# Mutations in a minibinder against a DRBM domain-containing protein

The target is a DRBM domain-containing protein from leotiomyceta.

Target sequence: MAYKSSSSSSSKQAAPATPWQDRLKQTCRELQVQEPTFQLVSDRRGGRTAWSSKVTVYGTELSARFWYDGKNTNNAKEDAAEVALTWLNSGASSPSTSRGGW

Starting minibinder sequence: SLKITPTINSNGDIRITIEFGEDEDVTEEEVSQAFAEASEELIENGDFSEAQAERIRSEIRFMAEEFINSDYFKELLRRRRRQ

Structure prediction before any mutation:
């Protein structure tokens, strides 16, 4: 197609790129755990609004690293998904890290 | 479904948490209504003057407009158009 070739133009309109959300969903599927659940969070203070996101994966709620402008909420979700995928790839260790002495 | 949880801190700052499933379809009208309900819920749960209540409504209405104009919500609308 004209200049654009193979990016996701098969059966629906072009969507914003969501590589981290897509990878996270696939990883949860491969691990046979519940699909990730996202929340958006917005703070309104002093006439300014900022947006972030949380994602719940494997029973753990993980937060995006940064806050974004309101027109960038997908970026907030991508941030949270990257955090979650990184967490999963590192063995899903939680604050209750057990050294176990083993 | 779309679930909006409003909170207000002692400084008057407002936080809204938006919970939704990835399979959930959400219209612009449903978003506007949910945010409006969130503002009324916050007002009902507090002890605010009429002026303070109207300020809360204005603030949350602004946050709703930002969400509606977000990349995420535009993608939701695109999906609802049966593409």
């Amino acid at each position: 197609m004209a200049y654009k070739s193979s990016s996701s133009s098969s059966s629906k309109q072009a969507a914003p790129a969501t590589p981290w959300q897509d990878r996270l969903k696939q990883t949860c599927r491969e691990l046979q755990v519940q699909e990730p659940t996202f929340q958006l969070v917005s703070d309104r203070r002093g006439g300014r609004t900022a947006w972030s996101s949380k994602v719940t994966v494997y029973g753990t709620e993980l937060s995006a690293r940064f806050w974004y402008d309101g027109k960038n909420t997908n970026n907030a979700k991508e941030d949270a998904a990257e955090v979650a995928l990184t967490w999963l790839n590192s063995g899903a260790s939680s604050p209750s890290t057990s050294r176990g002495g083993w | 479904s779309l679930k909006i949880t409003p909170t207000i801190n002692s400084n008057g700052d407002i936080r809204i948490t938006i919970e939704f499933g990835e399979d959930e379809d959400v219209t612009e009208e449903e978003v506007s209504q949910a945010f409006a309900e969130a503002s009324e819920e916050l007002i009902e749960n507090g002890d605010f003057s009429e002026a303070q209540a109207e300020r809360i409504r204005s603030e949350i209405r602004f946050m709703a407009e930002e969400f509606i104009n977000s990349d995420y919500f535009k993608e939701l609308l695109r999906r609802r158009r049966r593409q």

All structures and changes in binding described here come from computational modelling of the interface, not from measurement.

## R15→K

The R15→K variant of the binder is predicted to lose affinity. In the starting design, which serves as the baseline, R15 on the binder's second strand lies against target V41 and W67 and forms a salt bridge with target D43. Lysine still touches V41 and D43 but loses both the salt bridge and the W67 contact. Positive charge alone seems insufficient, perhaps because arginine's longer reach and flat guanidinium group serve the acid and the aromatic ring together.

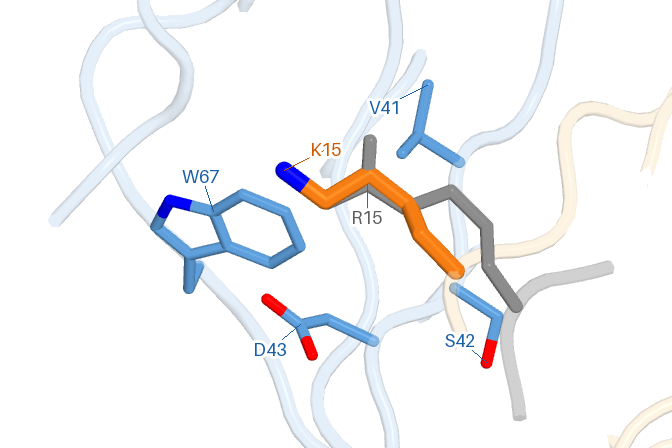
Binder R15→K beside target V41, S42, D43 and W67, with the old side chain in gray, the new one in orange and target residues in blue. Here and below, any dashes link polar atoms that lie close in one sampled model; the text follows the consensus of the predictions, so the two can differ.

## M63→K

Following M63→K, the binder is expected to bind much less tightly than the baseline. M63, in the binder's second helix, rests against target S42 and R44, whereas the lysine variant yields no reliable model of the complex. A plausible reading is that this site suits a neutral side chain and accommodates a charge poorly.

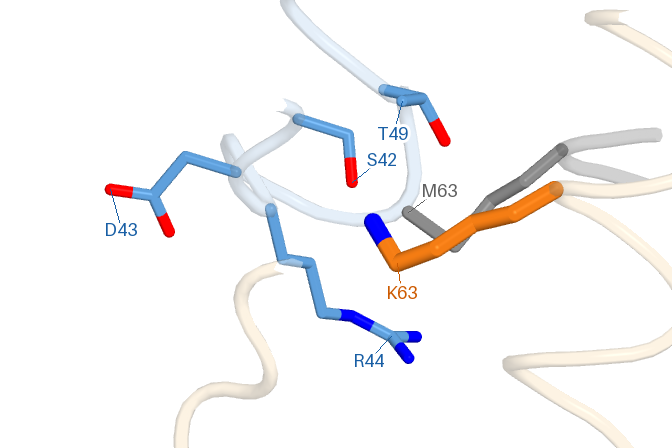
Binder M63→K with target S42, D43, R44 and T49.

## E66→L

Versus the baseline, E66→L binds far worse in the prediction. E66, also in the binder's second helix, contacts target T49, W51 and G70. With leucine, the binder cannot be placed on the target with confidence. The loss suggests that the site needs glutamate's reach or its polar tip, and that hydrophobic bulk is no substitute.

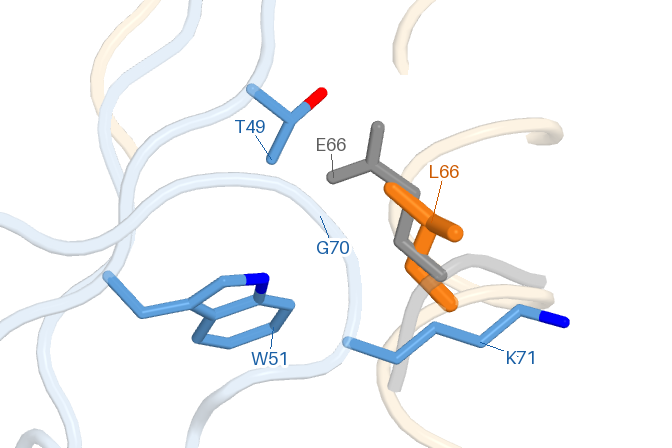
Binder E66→L with target T49, W51, G70 and K71.

## D13→K/R15→Y

Against the baseline, D13→K/R15→Y is predicted to leave a much poorer binder. On the binder's second strand, D13 lies against target R45, while R15 engages target V41, D43 and W67. The variant has no dependable bound arrangement. Lysine would bring a positive charge near R45, and tyrosine cannot form a salt bridge with D43, but the two effects cannot be separated here.

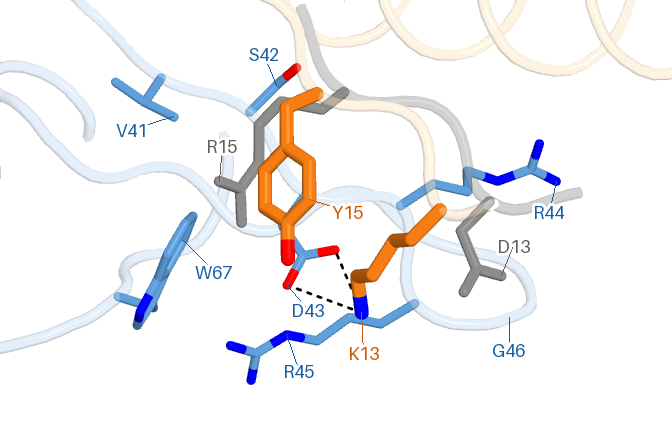
Binder D13→K/R15→Y with target V41, S42, D43, R44, R45, G46 and W67.

## E22→L/E75→R

Relative to the baseline, E22→L/E75→R leaves the modelled association about the same. Binder E22 sits in a loop near the like charge of target E35, and leucine there makes no persistent contact. In the binder's third helix, E75 has no stable partner on the target, and arginine only grazes target A17 and N74. Both positions appear peripheral in this design, although opposing effects could cancel. Neither mutation is kept.

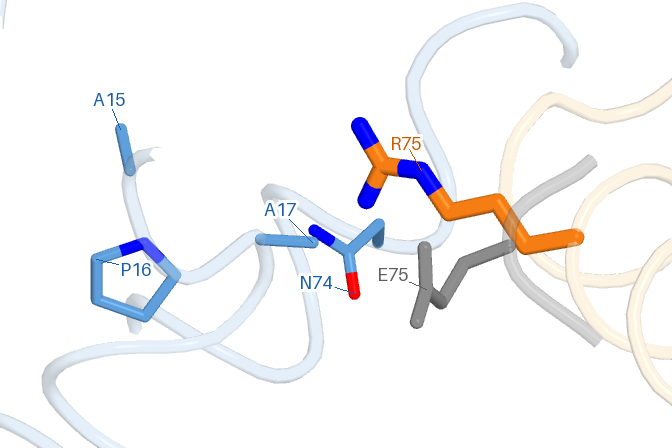
Binder E75→R with target A15, P16, A17 and N74.

## I18→T

The I18→T variant has lower predicted affinity than the baseline. I18, on the binder's second strand, makes a backbone hydrogen bond with target L40, and its side chain nestles against target L40 and W51. Threonine preserves the backbone bond but loses both side-chain contacts. It is probably too small and polar to cover this hydrophobic patch.

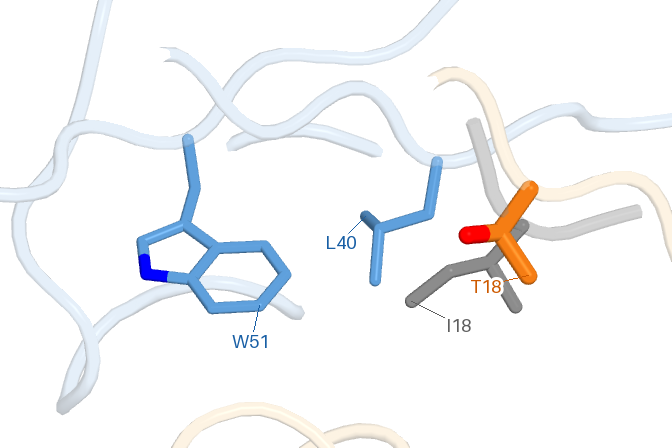
Binder I18→T with target L40 and W51.

## F62→E

Following F62→E, the binder is expected to bind about as tightly as the baseline. Phenylalanine in the binder's second helix leans on target R44, and glutamate does likewise, without forming a salt bridge. The aromatic ring thus appears dispensable, and placing an acid beside an arginine brings no automatic gain. F62 is retained.

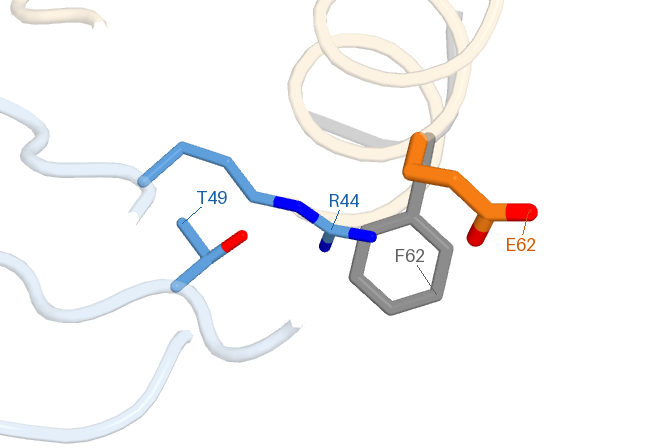
Binder F62→E with target R44 and T49.

## I18→W

Versus the baseline, I18→W is computed to bind worse. Like isoleucine, tryptophan makes the backbone bond to target L40 and contacts target L40 and W51. It also adds a hydrogen bond to target S42, while binder R15 gains contact with target D43. These additions do not explain the loss. Together with the threonine result, it suggests that the patch favors isoleucine's size and shape.

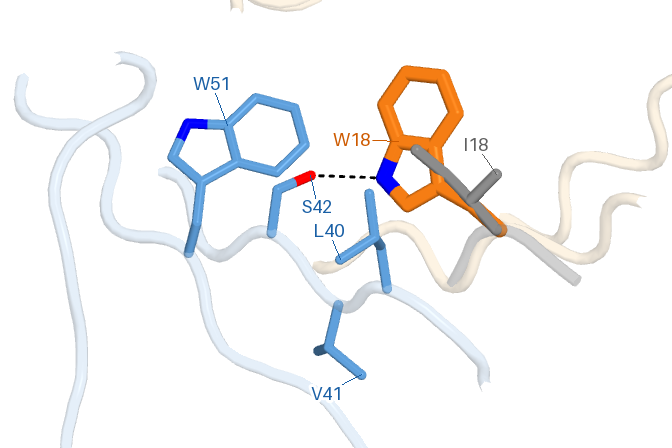
Binder I18→W with target L40, V41, S42 and W51.

## I16→Q/E66→T

Against the baseline, I16→Q/E66→T is predicted to make a far poorer binder. Glutamine at binder position 16 keeps the strand's backbone hydrogen bond with target S42. Threonine at position 66 gives up glutamate's contacts with target T49 and W51 and only brushes G70. The visible damage is at position 66, but this pair alone cannot assign the cause.

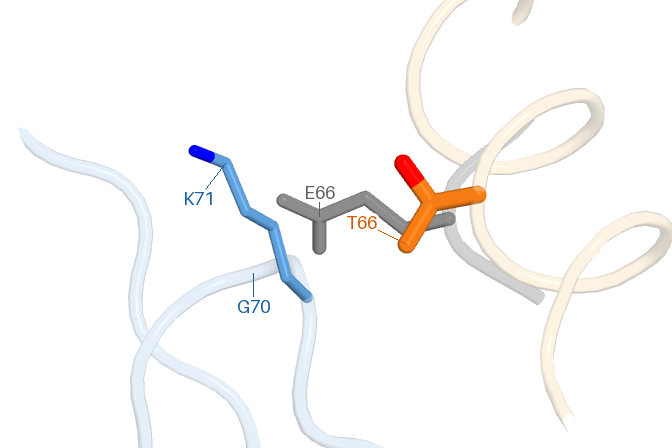
Binder E66→T with target G70 and K71, the old binder being superimposed on the new pose.

## M63→E/E75→D

Relative to the baseline, M63→E/E75→D greatly weakens the predicted association. Glutamate at binder position 63 stays against target R44 and replaces methionine's packing against target S42 with a hydrogen bond. Aspartate at position 75, previously without a stable contact, makes only a glancing one with target N74. Both charges have now fared badly at position 63, consistent with a preference for a nonpolar residue, though E75→D may contribute.

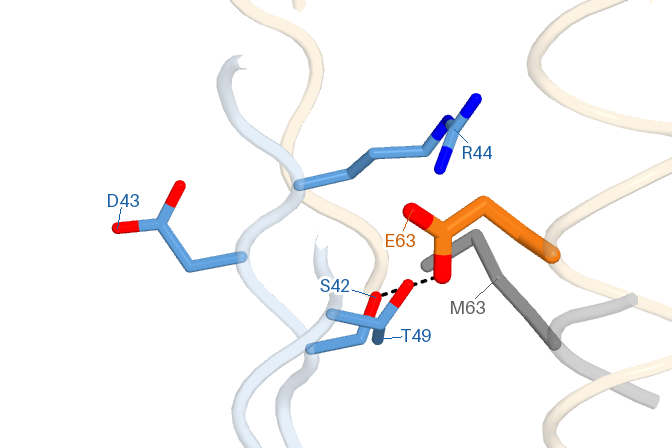
Binder M63→E with target S42, D43, R44 and T49.

## E66→T

The E66→T variant suffers a large loss of predicted affinity against the baseline. Threonine touches target W51 but no longer reaches target T49 or G70. This mutation alone is therefore enough for a loss like that of I16→Q/E66→T, leaving the effect of I16→Q unresolved. Leucine and threonine both lack glutamate's length and carboxylate, so either feature may be what the site requires.

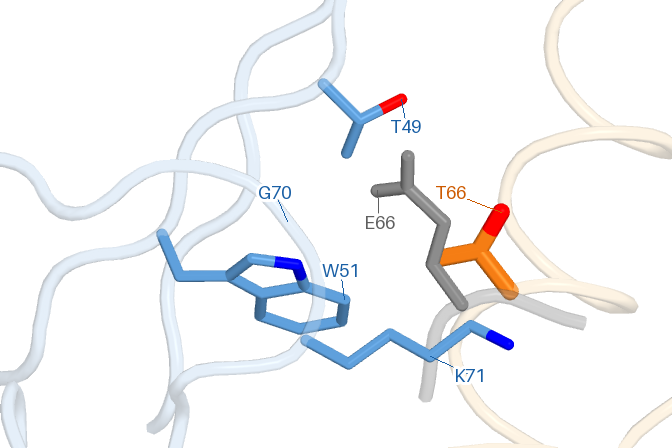
Binder E66→T with target T49, W51, G70 and K71.

## T17→A

Following T17→A, the binder is expected to hold the target less tightly than the baseline does. T17, on the binder's second strand, sits against target Q39, whereas alanine makes only marginal contact with target Q39, L40 and V41. A lone methyl group probably covers too little surface, and alanine also favors strands less than β-branched threonine does.

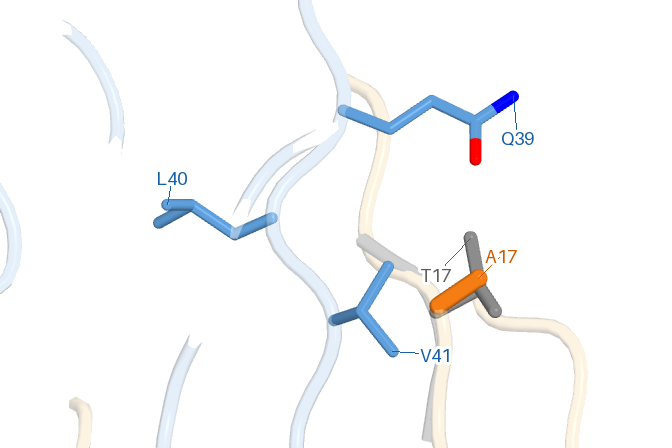
Binder T17→A with target Q39, L40 and V41.

## T17→I

Versus the baseline, T17→I is predicted to bind better. Isoleucine keeps the contact with target Q39 and preserves β-branching while replacing the hydroxyl with more hydrocarbon. No new partner appears, so the gain may reflect fuller packing or a steadier strand, either of which agrees with the alanine result. T17→I is carried into the baseline.

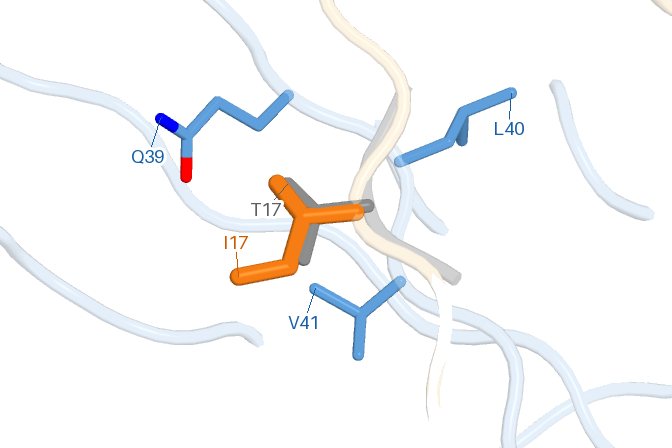
Binder T17→I with target Q39, L40 and V41.

## F35→Y

Against the baseline, which now carries I17, F35→Y is predicted to give a better binder. Neither residue at this position in the binder's first helix makes lasting contact with the target. Elsewhere, binder E66 gains a salt bridge with target R44 and a hydrogen bond to target T49 while losing one to target W51, and binder F67 loses contact with target L40. The benefit is presumably indirect, perhaps through a shift in how the second helix sits. Y35 joins the baseline.

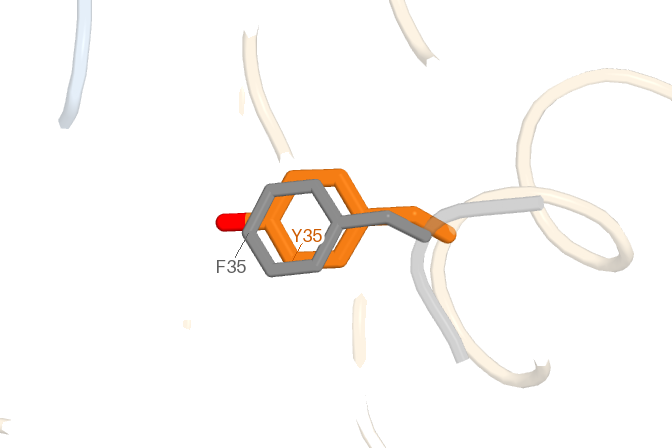
Binder F35→Y, with no target residue close enough to be drawn.

## D71→N

Relative to the baseline with I17 and Y35, D71→N sharply weakens the modelled association. D71, in the binder's third helix, lies against target K71, N72 and T73. It makes a backbone-to-backbone hydrogen bond with target G70, and further hydrogen bonds to the T73 side chain and the backbone of T73 and N74.

Asparagine retains only faint contact with target K71 and T73, and a new contact between binder I17 and target V41 does not compensate. Aspartate likely caps the start of the target helix, where exposed backbone NH groups favor a negatively charged acceptor over a neutral amide of similar size.

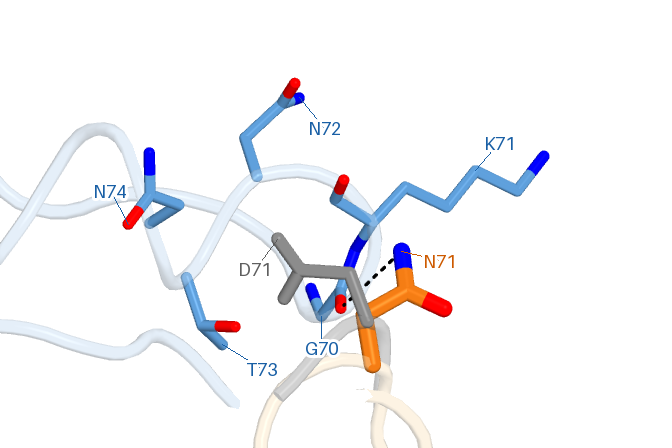
Binder D71→N with target G70, K71, N72, T73 and N74.

## I16→V/Y72→H

The I16→V/Y72→H variant gains predicted affinity over the baseline. Valine preserves the binder strand's backbone bond with target S42. In the binder's third helix, Y72 contacts target L40 and K77 and makes a backbone hydrogen bond to target T73. Histidine keeps the L40 contact, loses the T73 bond and forms a hydrogen bond to K77. Binder F20 also gains contacts along target F38, Q39 and L40.

The smaller side chains may let the binder settle more closely, but neither mutation can be credited alone. Both are kept.

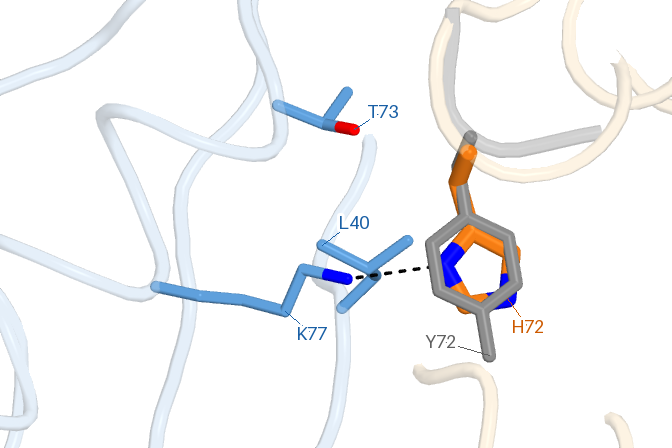
Binder Y72→H with target L40, T73 and K77.

## The final design and the target's preferences

The best design is T17→I/F35→Y/I16→V/Y72→H. It has a confidently modelled interface and is predicted to bind far better than the starting design.

Final sequence: SLKITPTINSNGDIRVIIEFGEDEDVTEEEVSQAYAEASEELIENGDFSEAQAERIRSEIRFMAEEFINSDHFKELLRRRRRQ

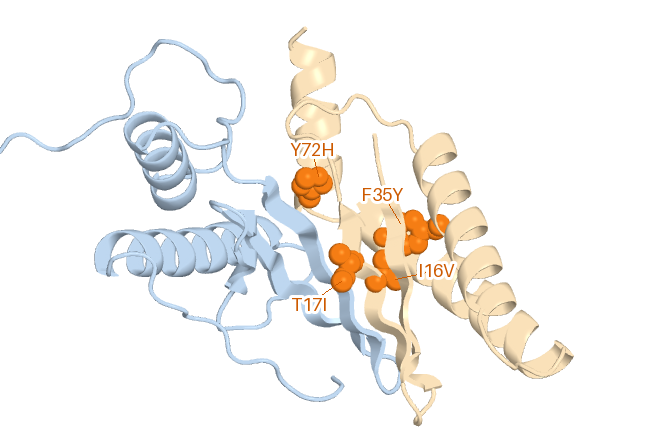
The final complex, with the target in pale blue, the binder in pale orange and side chains that differ from the start as orange spheres.

The predictions favor a binder strand that pairs through its backbone at positions 14, 16 and 18 with target R44, S42 and L40. Along that strand, they favor arginine at 15 for target D43 and W67, a β-branched hydrophobic residue at 17 against target Q39, and isoleucine at 18 on target L40 and W51.

In the binder's helices, the preferred residues are neutral methionine at 63 against target S42 and R44, glutamate at 66 reaching target R44 and T49, and aspartate at 71 beside target T73 and N74. Tyrosine at 35 appears to help indirectly, while valine at 16 and histidine at 72 are supported only as a pair. Position 62 tolerates glutamate, and positions 22 and 75 tolerate the joint change to leucine and arginine.

The predictions argue against lysine at 15, alanine at 17, threonine or tryptophan at 18, and a charge at 63. They also strongly disfavor removing the carboxylate at 66 or 71, even when the replacement is as conservative as asparagine for aspartate.